# Fitting a nanobody to a cyclophilin-like domain

A surface that mixes charged side chains, nonpolar patches and exposed backbone poses a chemical problem: a binder must cover the greasy parts while replacing the hydrogen bonds that polar groups make with water. Here that surface belongs to a cyclophilin-like domain-containing protein from Microbacterium. All structures and effects on binding below are computed predictions, not laboratory measurements.

Target sequence: MVTLMLDSGHLEIVLSGAEKALAFRKRNVTLDRAAISRVQLTDDPWTWLRGVRSPGTFIPATLAIGTWRYAGGKDFAVIRKNRPGVVIDLEGDAEFQRLVLGTRHGEALVRALRVDAGDDPTDVVELASS

Starting nanobody: EVQVVESGGGLVQPGGSLRLSCAASGFTSSYEINSYGWYRQAPGNQHERVAIINIGGKTTYPDSVKGRFTISRDNAKNTGYLQMNSLKSEDTAVYYCATQLISSNYNLEKYWGQGTQVTVSS

Co-folded model of the target and the binder:
């Protein structure tokens, strides 16, 4: 399960070593929180995938992790089995136009966005509970 | 229906000042404005973000306007402001306000105004 870290300017999707390997990435995914144009909770993150995997790991109904590319840009996905998720849309010059994240912490993310986060990254679950 | 309306633009001489307002309306008390952002676009250019203020009052500016522009918000009025000082000709643009609204149903959506023209010319 991905960890979501928030500070005053950025949302960071923290990937484990295994998740980085499966996504073919060396670094976490970092978003400018002000560039977020939409956040939506979903019961079925799988329906939000678009385009073709490039690069990443895809096992139907089990795992989707990595980059999905299409004519208009690229998305990042971390989806596992039947987990619910969150869909994050971003402004057009971001690295990814959409993130599709399997997580139970979608509500916590939205609550954390309402809280004044400091300069040190903090887990959205901690921010949402304070 | 959510509306975002900018005002306060106009013609000003170099070195002058303007104060822009961004009034947000058309939503129920179950919504909260998470952030106000000011963006500008000159003909032939991409949007440039010039100021952000989050719900806690934290502000961010690019180097091009830092020290000259100040963003603020009045939560009682659902209004954000951009104070622009020491204006230069390169600040000439249409200025857009964007607001991020968060609903009690844990959705976030960004809304844009139609823009206000700022012209800095002698």
């Amino acid at each position: 399960m991905v960890t979501l870290m928030l500070d005053s300017g950025h949302l960071e999707i923290v990937l484990s070593g295994a998740e980085k390997a499966l996504a073919f990435r060396k670094r976490n995914v970092t978003l400018d929180r002000a560039a977020i144009s939409r956040v939506q909770l979903t019961d079925d993150p799988w329906t939000w995938l678009r385009g073709v995997r490039s690069p990443g790991t895809f096992i139907p109904a089990t795992l989707a992790i990595g980059t999905w590319r299409y004519a208009g840009g690229k998305d990042f996905a971390v989806i596992r089995k039947n987990r619910p998720g969150v869909v994050i849309d971003l402004e057009g010059d971001a690295e990814f136009q959409r993130l599709v994240l399997g997580t139970r912490h979608g509500e916590a993310l939205v609550r954390a966005l309402r809280v004044d986060a400091g300069d040190d990254p903090t887990d959205v679950v901690e921010l949402a509970s304070s | 229906e959510v509306q975002v309306v900018e005002s306060g633009g106009g013609l000003v001489q170099p070195g002058g000042s303007l104060r822009l307002s961004c009034a947000a309306s058309g939503f129920t008390s179950s919504y909260e404005i998470n952030s106000y952002g000011w963006y500008r676009q000159a003909p032939g250019n991409q949007h440039e973000r010039v100021a952000i203020i989050n719900i806690g009052g934290k502000t961010t500016y690019p180097d091009s306007v830092k020290g000259r522009f100040t963003i603020s918000r009045d939560n009682a009025k659902n209004t954000g402001y951009l104070q622009m000082n020491s204006l230069k000709s390169e600040d000439t643009a249409v200025y857009y306000c964007a607001t991020q609204l968060i609903s009690s149903n844990y959705n976030l959506e960004k809304y844009w105004g139609q823009g206000t023209q700022v012209t800095v010319s002698s």

Numbering is sequential along each chain and follows no antibody scheme. Each trial edits the incumbent, the best nanobody so far.

## CDR3 along the target's strand

Trial 1. What follows from changing leucine 108 to lysine? Leu108 rests against target Val39, and their backbones hydrogen bond.

Result: The edit is predicted to be very damaging and is dropped. No reliable pose emerges, perhaps because a charge suits this nonpolar spot poorly.

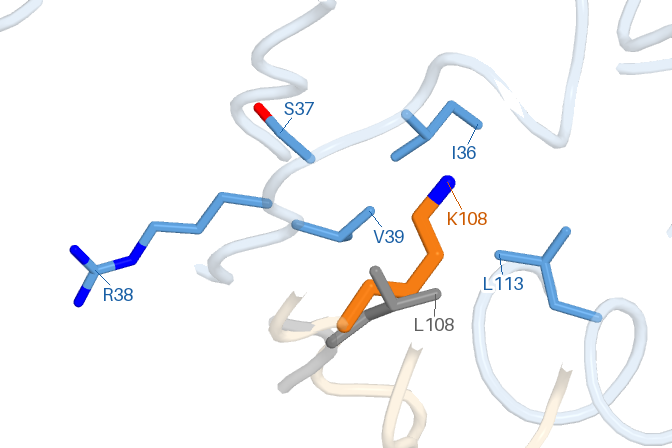
Leucine 108 to lysine, laid onto the earlier pose near target Ile36, Val39 and Leu113, with the old side chain gray, the new orange and the target blue. Throughout, dashed lines are the polar contacts of just the one model drawn; only those that persist from model to model count as bonds in the text.

Trial 2. What about isoleucine 33 to valine with glutamate 109 to tyrosine? Ile33, in CDR1, has no stable target contact, while Glu109 grazes target Ser37 and Arg38.

Result: The pair is predicted to be helpful and joins the incumbent. Tyr109 lies against Arg38 and Val33 makes no lasting contact, but neither edit can be credited separately.

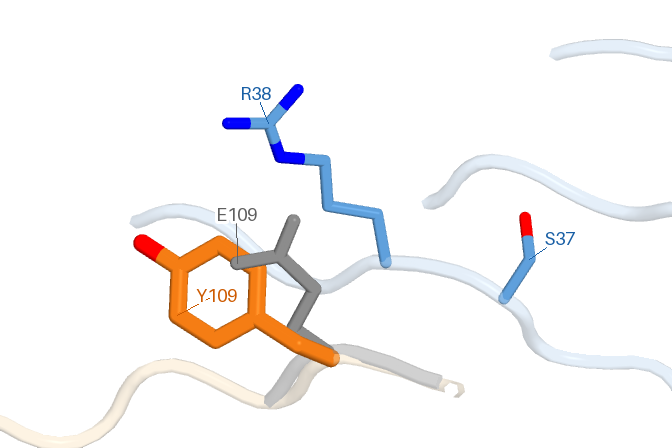
Glutamate 109 to tyrosine, beside target Ser37 and Arg38.

Trial 3. How does tyrosine 109 to phenylalanine fare? Tyr109 leans on target Arg38.

Result: The variant is predicted to bind far more weakly, with no dependable pose, so tyrosine stays. Only a hydroxyl is removed, suggesting that this position needs some polarity.

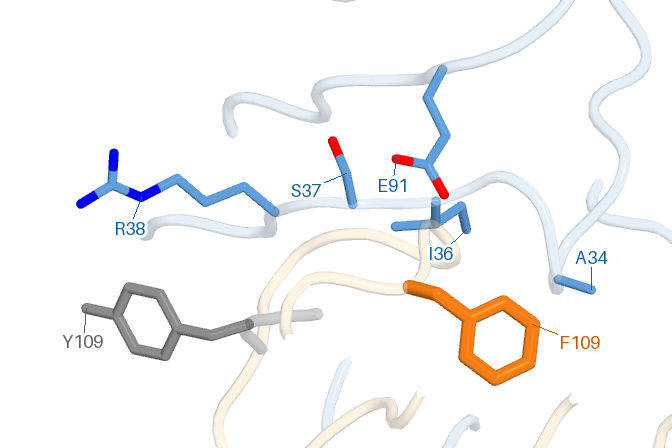
Tyrosine 109 to phenylalanine, laid onto the earlier pose near target Ser37, Arg38 and Glu91.

Trial 4. And tyrosine 109 to arginine, at that same contact with target Arg38?

Result: This is predicted to strengthen binding, and Arg109 is kept. It packs against Arg38 despite their like charges. Arginines can stack their flat ends, which may offset the repulsion.

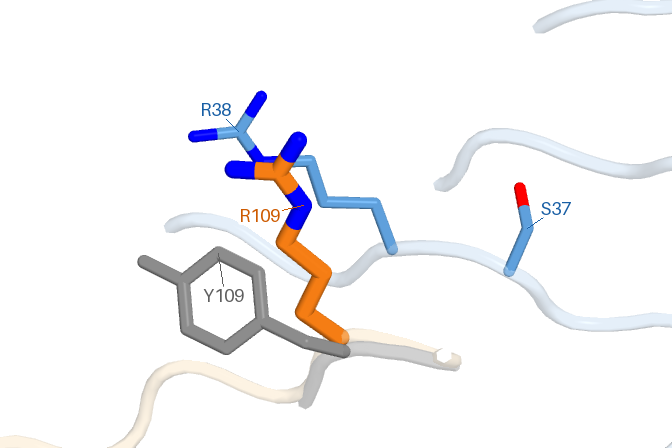
Tyrosine 109 to arginine, beside target Ser37 and Arg38.

Trial 5. What comes of isoleucine 55 to arginine plus arginine 109 to tyrosine? Ile55, in CDR2, contacts target Arg114, and Arg109 contacts target Arg38.

Result: The combination is predicted to be very harmful and is discarded. Both contacts persist, but Arg55 brings positive charge beside Arg114. That may compound the cost of reversing trial 4.

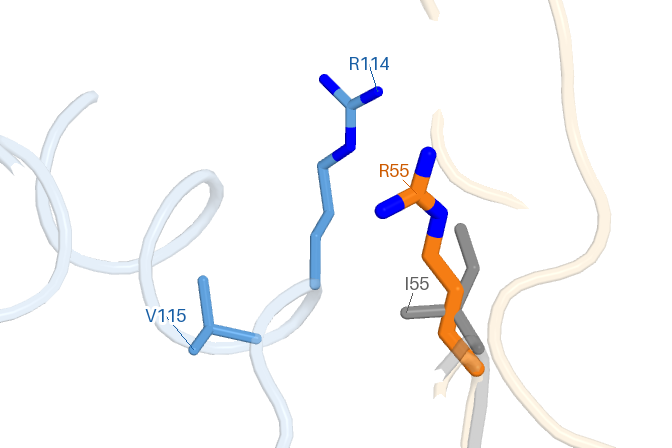
Isoleucine 55 to arginine, near target Arg114 and Val115.

Trial 6. What does arginine 109 to asparagine do? Arg109 sits against target Arg38.

Result: The edit is predicted to be tolerated, with essentially no change, and the incumbent stands. Asn109 only brushes target Ser37 and Arg38, so lost packing may balance relieved repulsion.

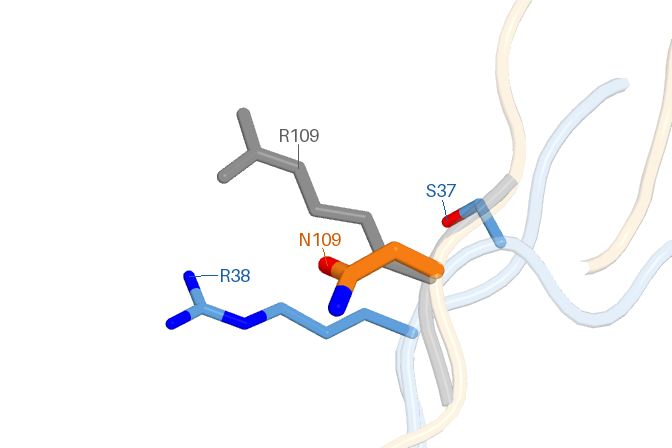
Arginine 109 to asparagine, beside target Ser37 and Arg38.

## Around the target's helix and adjoining loop

Trial 7. What happens on changing glycine 56 to aspartate in CDR2? The Gly56 backbone hydrogen bonds to target Asp116.

Result: This is predicted to weaken binding, and glycine remains. Asp56 merely grazes target Val115. Binder Asn34 gains packing with target Arg114, but Ile52, Gly57 and Lys58 lose contacts with target Ala34, Asp116 and Ser8, respectively. Repulsion from Asp116 or reduced backbone freedom could be responsible.

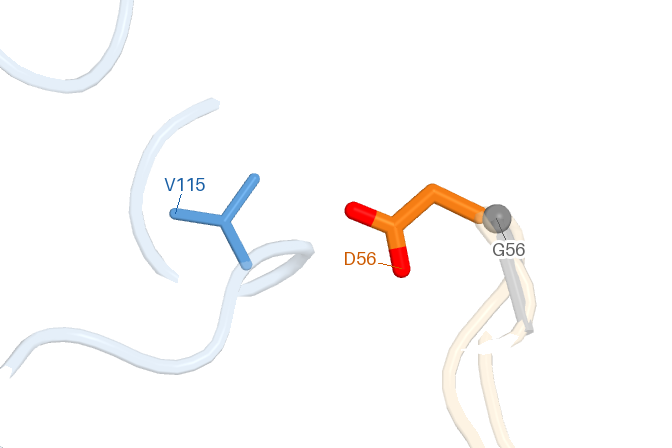
Glycine 56 to aspartate near target Val115, with the old binder laid onto the new pose.

Trial 8. What is the effect of isoleucine 102 to glycine? Ile102, in CDR3, rests on Val110 and Arg114 of the target's helix.

Result: The edit is predicted to be severely damaging and is not kept. No trustworthy pose remains, plausibly because glycine removes nonpolar packing and loosens the loop.

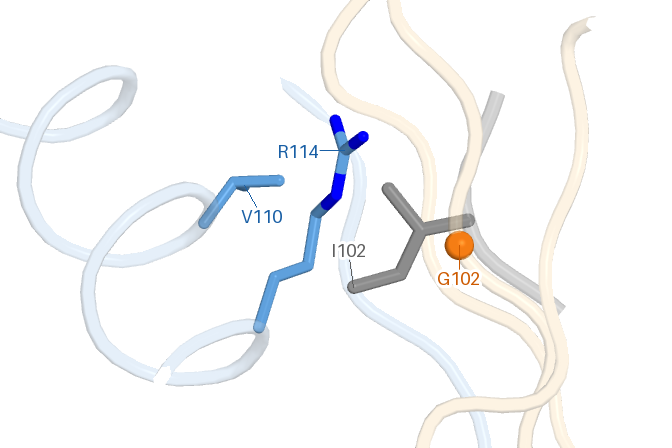
Isoleucine 102 to glycine, by target Val110 and Arg114.

Trial 9. What about tyrosine 31 to tryptophan? Tyr31, in CDR1, makes no persistent target contact.

Result: The variant is predicted to bind more tightly and becomes the incumbent. Trp31 has no stable contact either, but the binder's Ser103 backbone now bonds to target Arg114, and Leu108 meets target Ile36. The effect is presumably indirect.

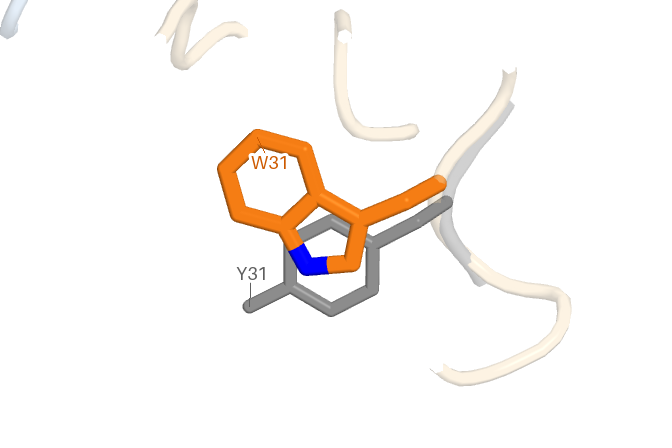
Tyrosine 31 to tryptophan, with no target residue near enough to draw.

Trial 10. How do glutamate 32 to glycine, asparagine 34 to tyrosine and isoleucine 102 to histidine fare together? Glu32 skims target Arg114, Asn34 bonds to the backbone of target Leu113, and Ile102 covers target Val110, Leu113 and Arg114.

Result: They are predicted to be very harmful and are dropped. No reliable pose is found. Disturbed packing on the helix is plausible, though no single edit can be blamed.

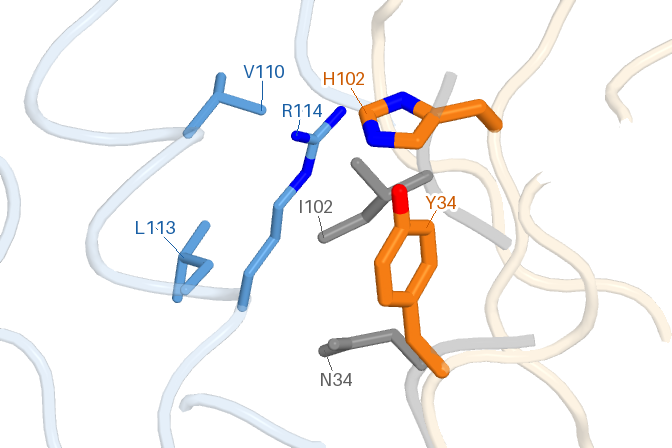
Isoleucine 102 to histidine and asparagine 34 to tyrosine, laid onto the earlier pose near target Val110, Leu113 and Arg114.

Trial 11. What follows from lysine 58 to tyrosine with glutamine 100 to tyrosine? Lys58 touches target Ser8 and Asp116, bonds to the latter through its backbone, and forms a salt bridge with Asp119. Gln100 bonds to the target backbone at Arg33 and Ile36.

Result: The pair is predicted to weaken binding greatly, so the incumbent holds. Tyr100 preserves its bonds, whereas Tyr58 makes no steady contact. Packing on the target's helix grows, but other polar links to target Asp32, Leu113 and Asp116 vanish. Lost charge pairing is a likely contributor, although the edits are not separated.

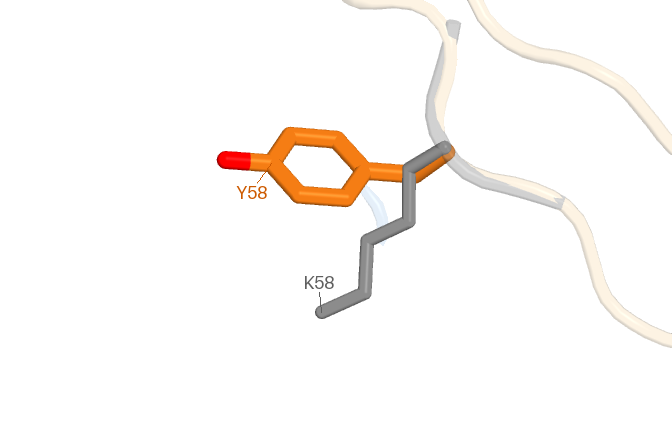
Lysine 58 to tyrosine, with the old binder laid onto the new pose and no target residue near enough to draw.

Trial 12. What of isoleucine 52 to methionine, isoleucine 102 to tyrosine and tyrosine 106 to leucine? Ile52 grazes target Ala34, and Ile102 covers target Val110, Leu113 and Arg114. Tyr106 nestles among target Leu41, Glu107, Val110 and Arg111, hydrogen bonding to Glu107.

Result: The set is predicted to be damaging and is discarded. Met52 has no stable contact, Tyr102 misses Leu113, and Leu106 keeps the packing without the hydrogen bond. Elsewhere, bonds form to target Arg114 and Asp116, while losses include binder Arg49's salt bridge to target Asp32. The losses apparently outweigh the gains.

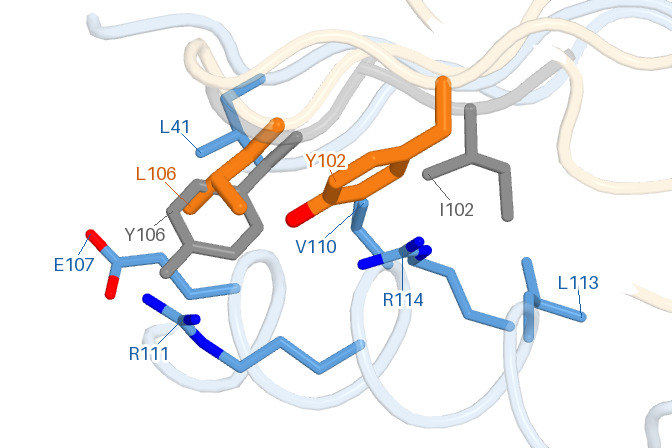
Tyrosine 106 to leucine and isoleucine 102 to tyrosine, near target Leu41, Glu107, Val110 and Arg114.

Trial 13. How about asparagine 54 to glycine, tyrosine 106 to isoleucine and arginine 109 to asparagine? Asn54 brushes target Ser8, Arg33 and Asp116, Tyr106 has the contacts just described, and Arg109 meets target Arg38.

Result: This variant is predicted to bind more weakly and is set aside. Gly54 and Asn109 make only glancing contacts, Ile106 retains just target Leu41, and the contacts gained in trial 9 disappear. Since Asn109 alone is predicted to be harmless, suspicion falls on the other edits.

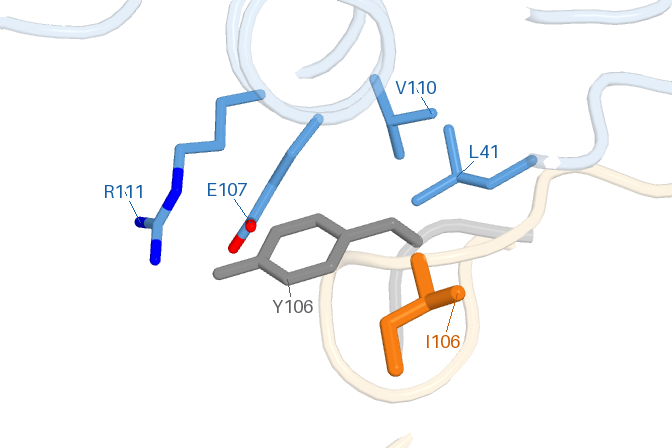
Tyrosine 106 to isoleucine, near target Leu41, Glu107, Val110 and Arg111.

Trial 14. What does serine 103 to leucine do? The Ser103 backbone bonds to target Arg114.

Result: It is predicted to be highly damaging, and serine stays. Leu103 finds no steady partner, and binder Asn34, Gly56 and Gly57 lose bonds to target Leu113 or Asp116. The added bulk may shift how the loops sit.

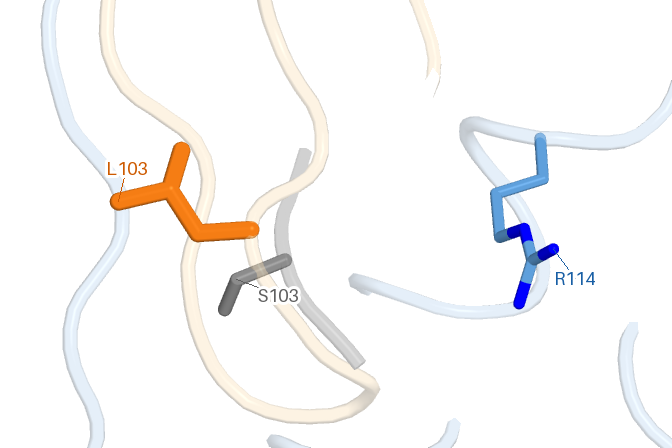
Serine 103 to leucine, beside target Arg114.

## CDR2 and CDR3 at the margins

Trial 15. What comes of isoleucine 52 to valine, asparagine 107 to isoleucine and arginine 109 to glutamate? Ile52 skims target Ala34, Asn107 brushes target Val39 and Gln40, and Arg109 lies against target Arg38.

Result: Together they are predicted to be advantageous, and all are kept. Val52 and binder Arg49 pack against Ala34, Ile107 grazes target Val39 and Val110, and Glu109 forms a salt bridge with Arg38. CDR2 loses backbone bonds to target Asp116. Charge pairing and closer packing may compensate, but the credit cannot be divided.

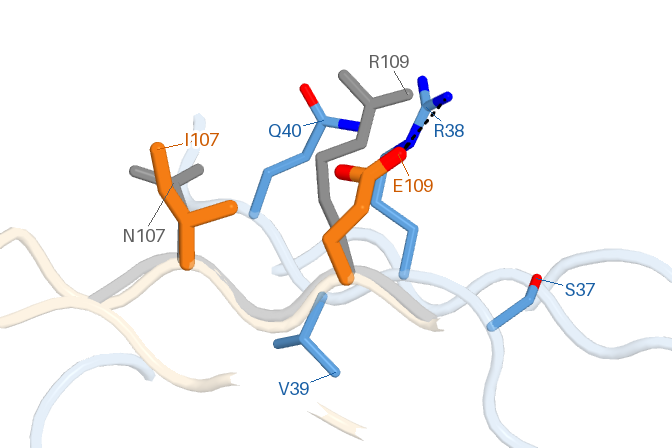
Arginine 109 to glutamate and asparagine 107 to isoleucine, along target Ser37 to Gln40.

Trial 16. How does isoleucine 55 to threonine fare with isoleucine 107 to proline? Ile55 lightly touches target Leu113 through Asp116, and Ile107 skims target Val39 and Val110.

Result: The pair is predicted to weaken binding sharply and is dropped. Thr55 remains peripheral. Pro107 packs against target Gln40, while binder Tyr106 loses target Leu41, Glu107 and Val110. Proline's rigid backbone may displace its neighbour, though Thr55 could contribute.

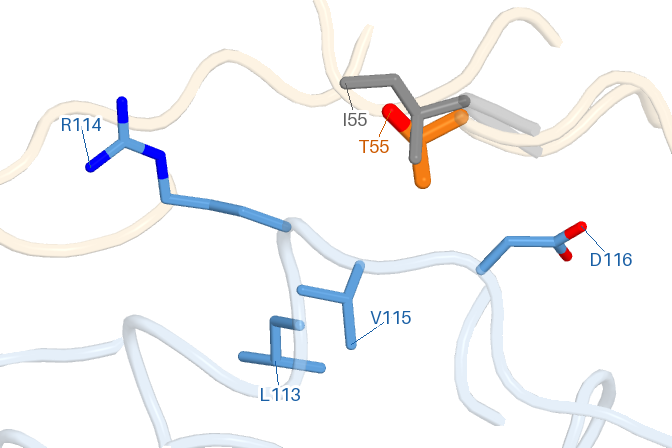
Isoleucine 55 to threonine, near target Leu113 to Asp116.

## The whole interface

The best design comes from trial 15. It differs from the start at Trp31, Val33, Val52 and Ile107, and is predicted to bind far more tightly, with a confidently modelled interface.

Final nanobody: EVQVVESGGGLVQPGGSLRLSCAASGFTSSWEVNSYGWYRQAPGNQHERVAVINIGGKTTYPDSVKGRFTISRDNAKNTGYLQMNSLKSEDTAVYYCATQLISSNYILEKYWGQGTQVTVSS

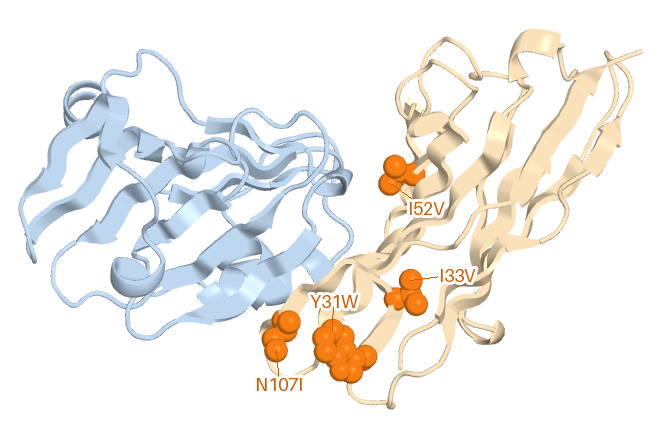
The final complex, with the target pale blue, the binder pale orange and side chains that differ from the start as orange spheres.

The predictions favor a CDR3 that covers the target's helix with nonpolar Ile102 and aromatic Tyr106, and sets Leu108 against target Ile36 and Val39. Binder Asn34, Gln100, Leu108 and Lys110 hydrogen bond to the target's backbone. Around them, binder Glu32, Arg49, Lys58, Glu109 and Lys110 pair with target Arg114, Asp32, Asp119, Arg38 and Glu91, respectively, although position 109 accepts several polar side chains.

They also favor keeping the binder's Gly56 and Ser103 small. They argue against lysine at 108, glycine at 102 and phenylalanine at 109 and, less certainly because the edits come in combinations, against arginine at 55, proline at 107 and replacing Lys58 or Tyr106.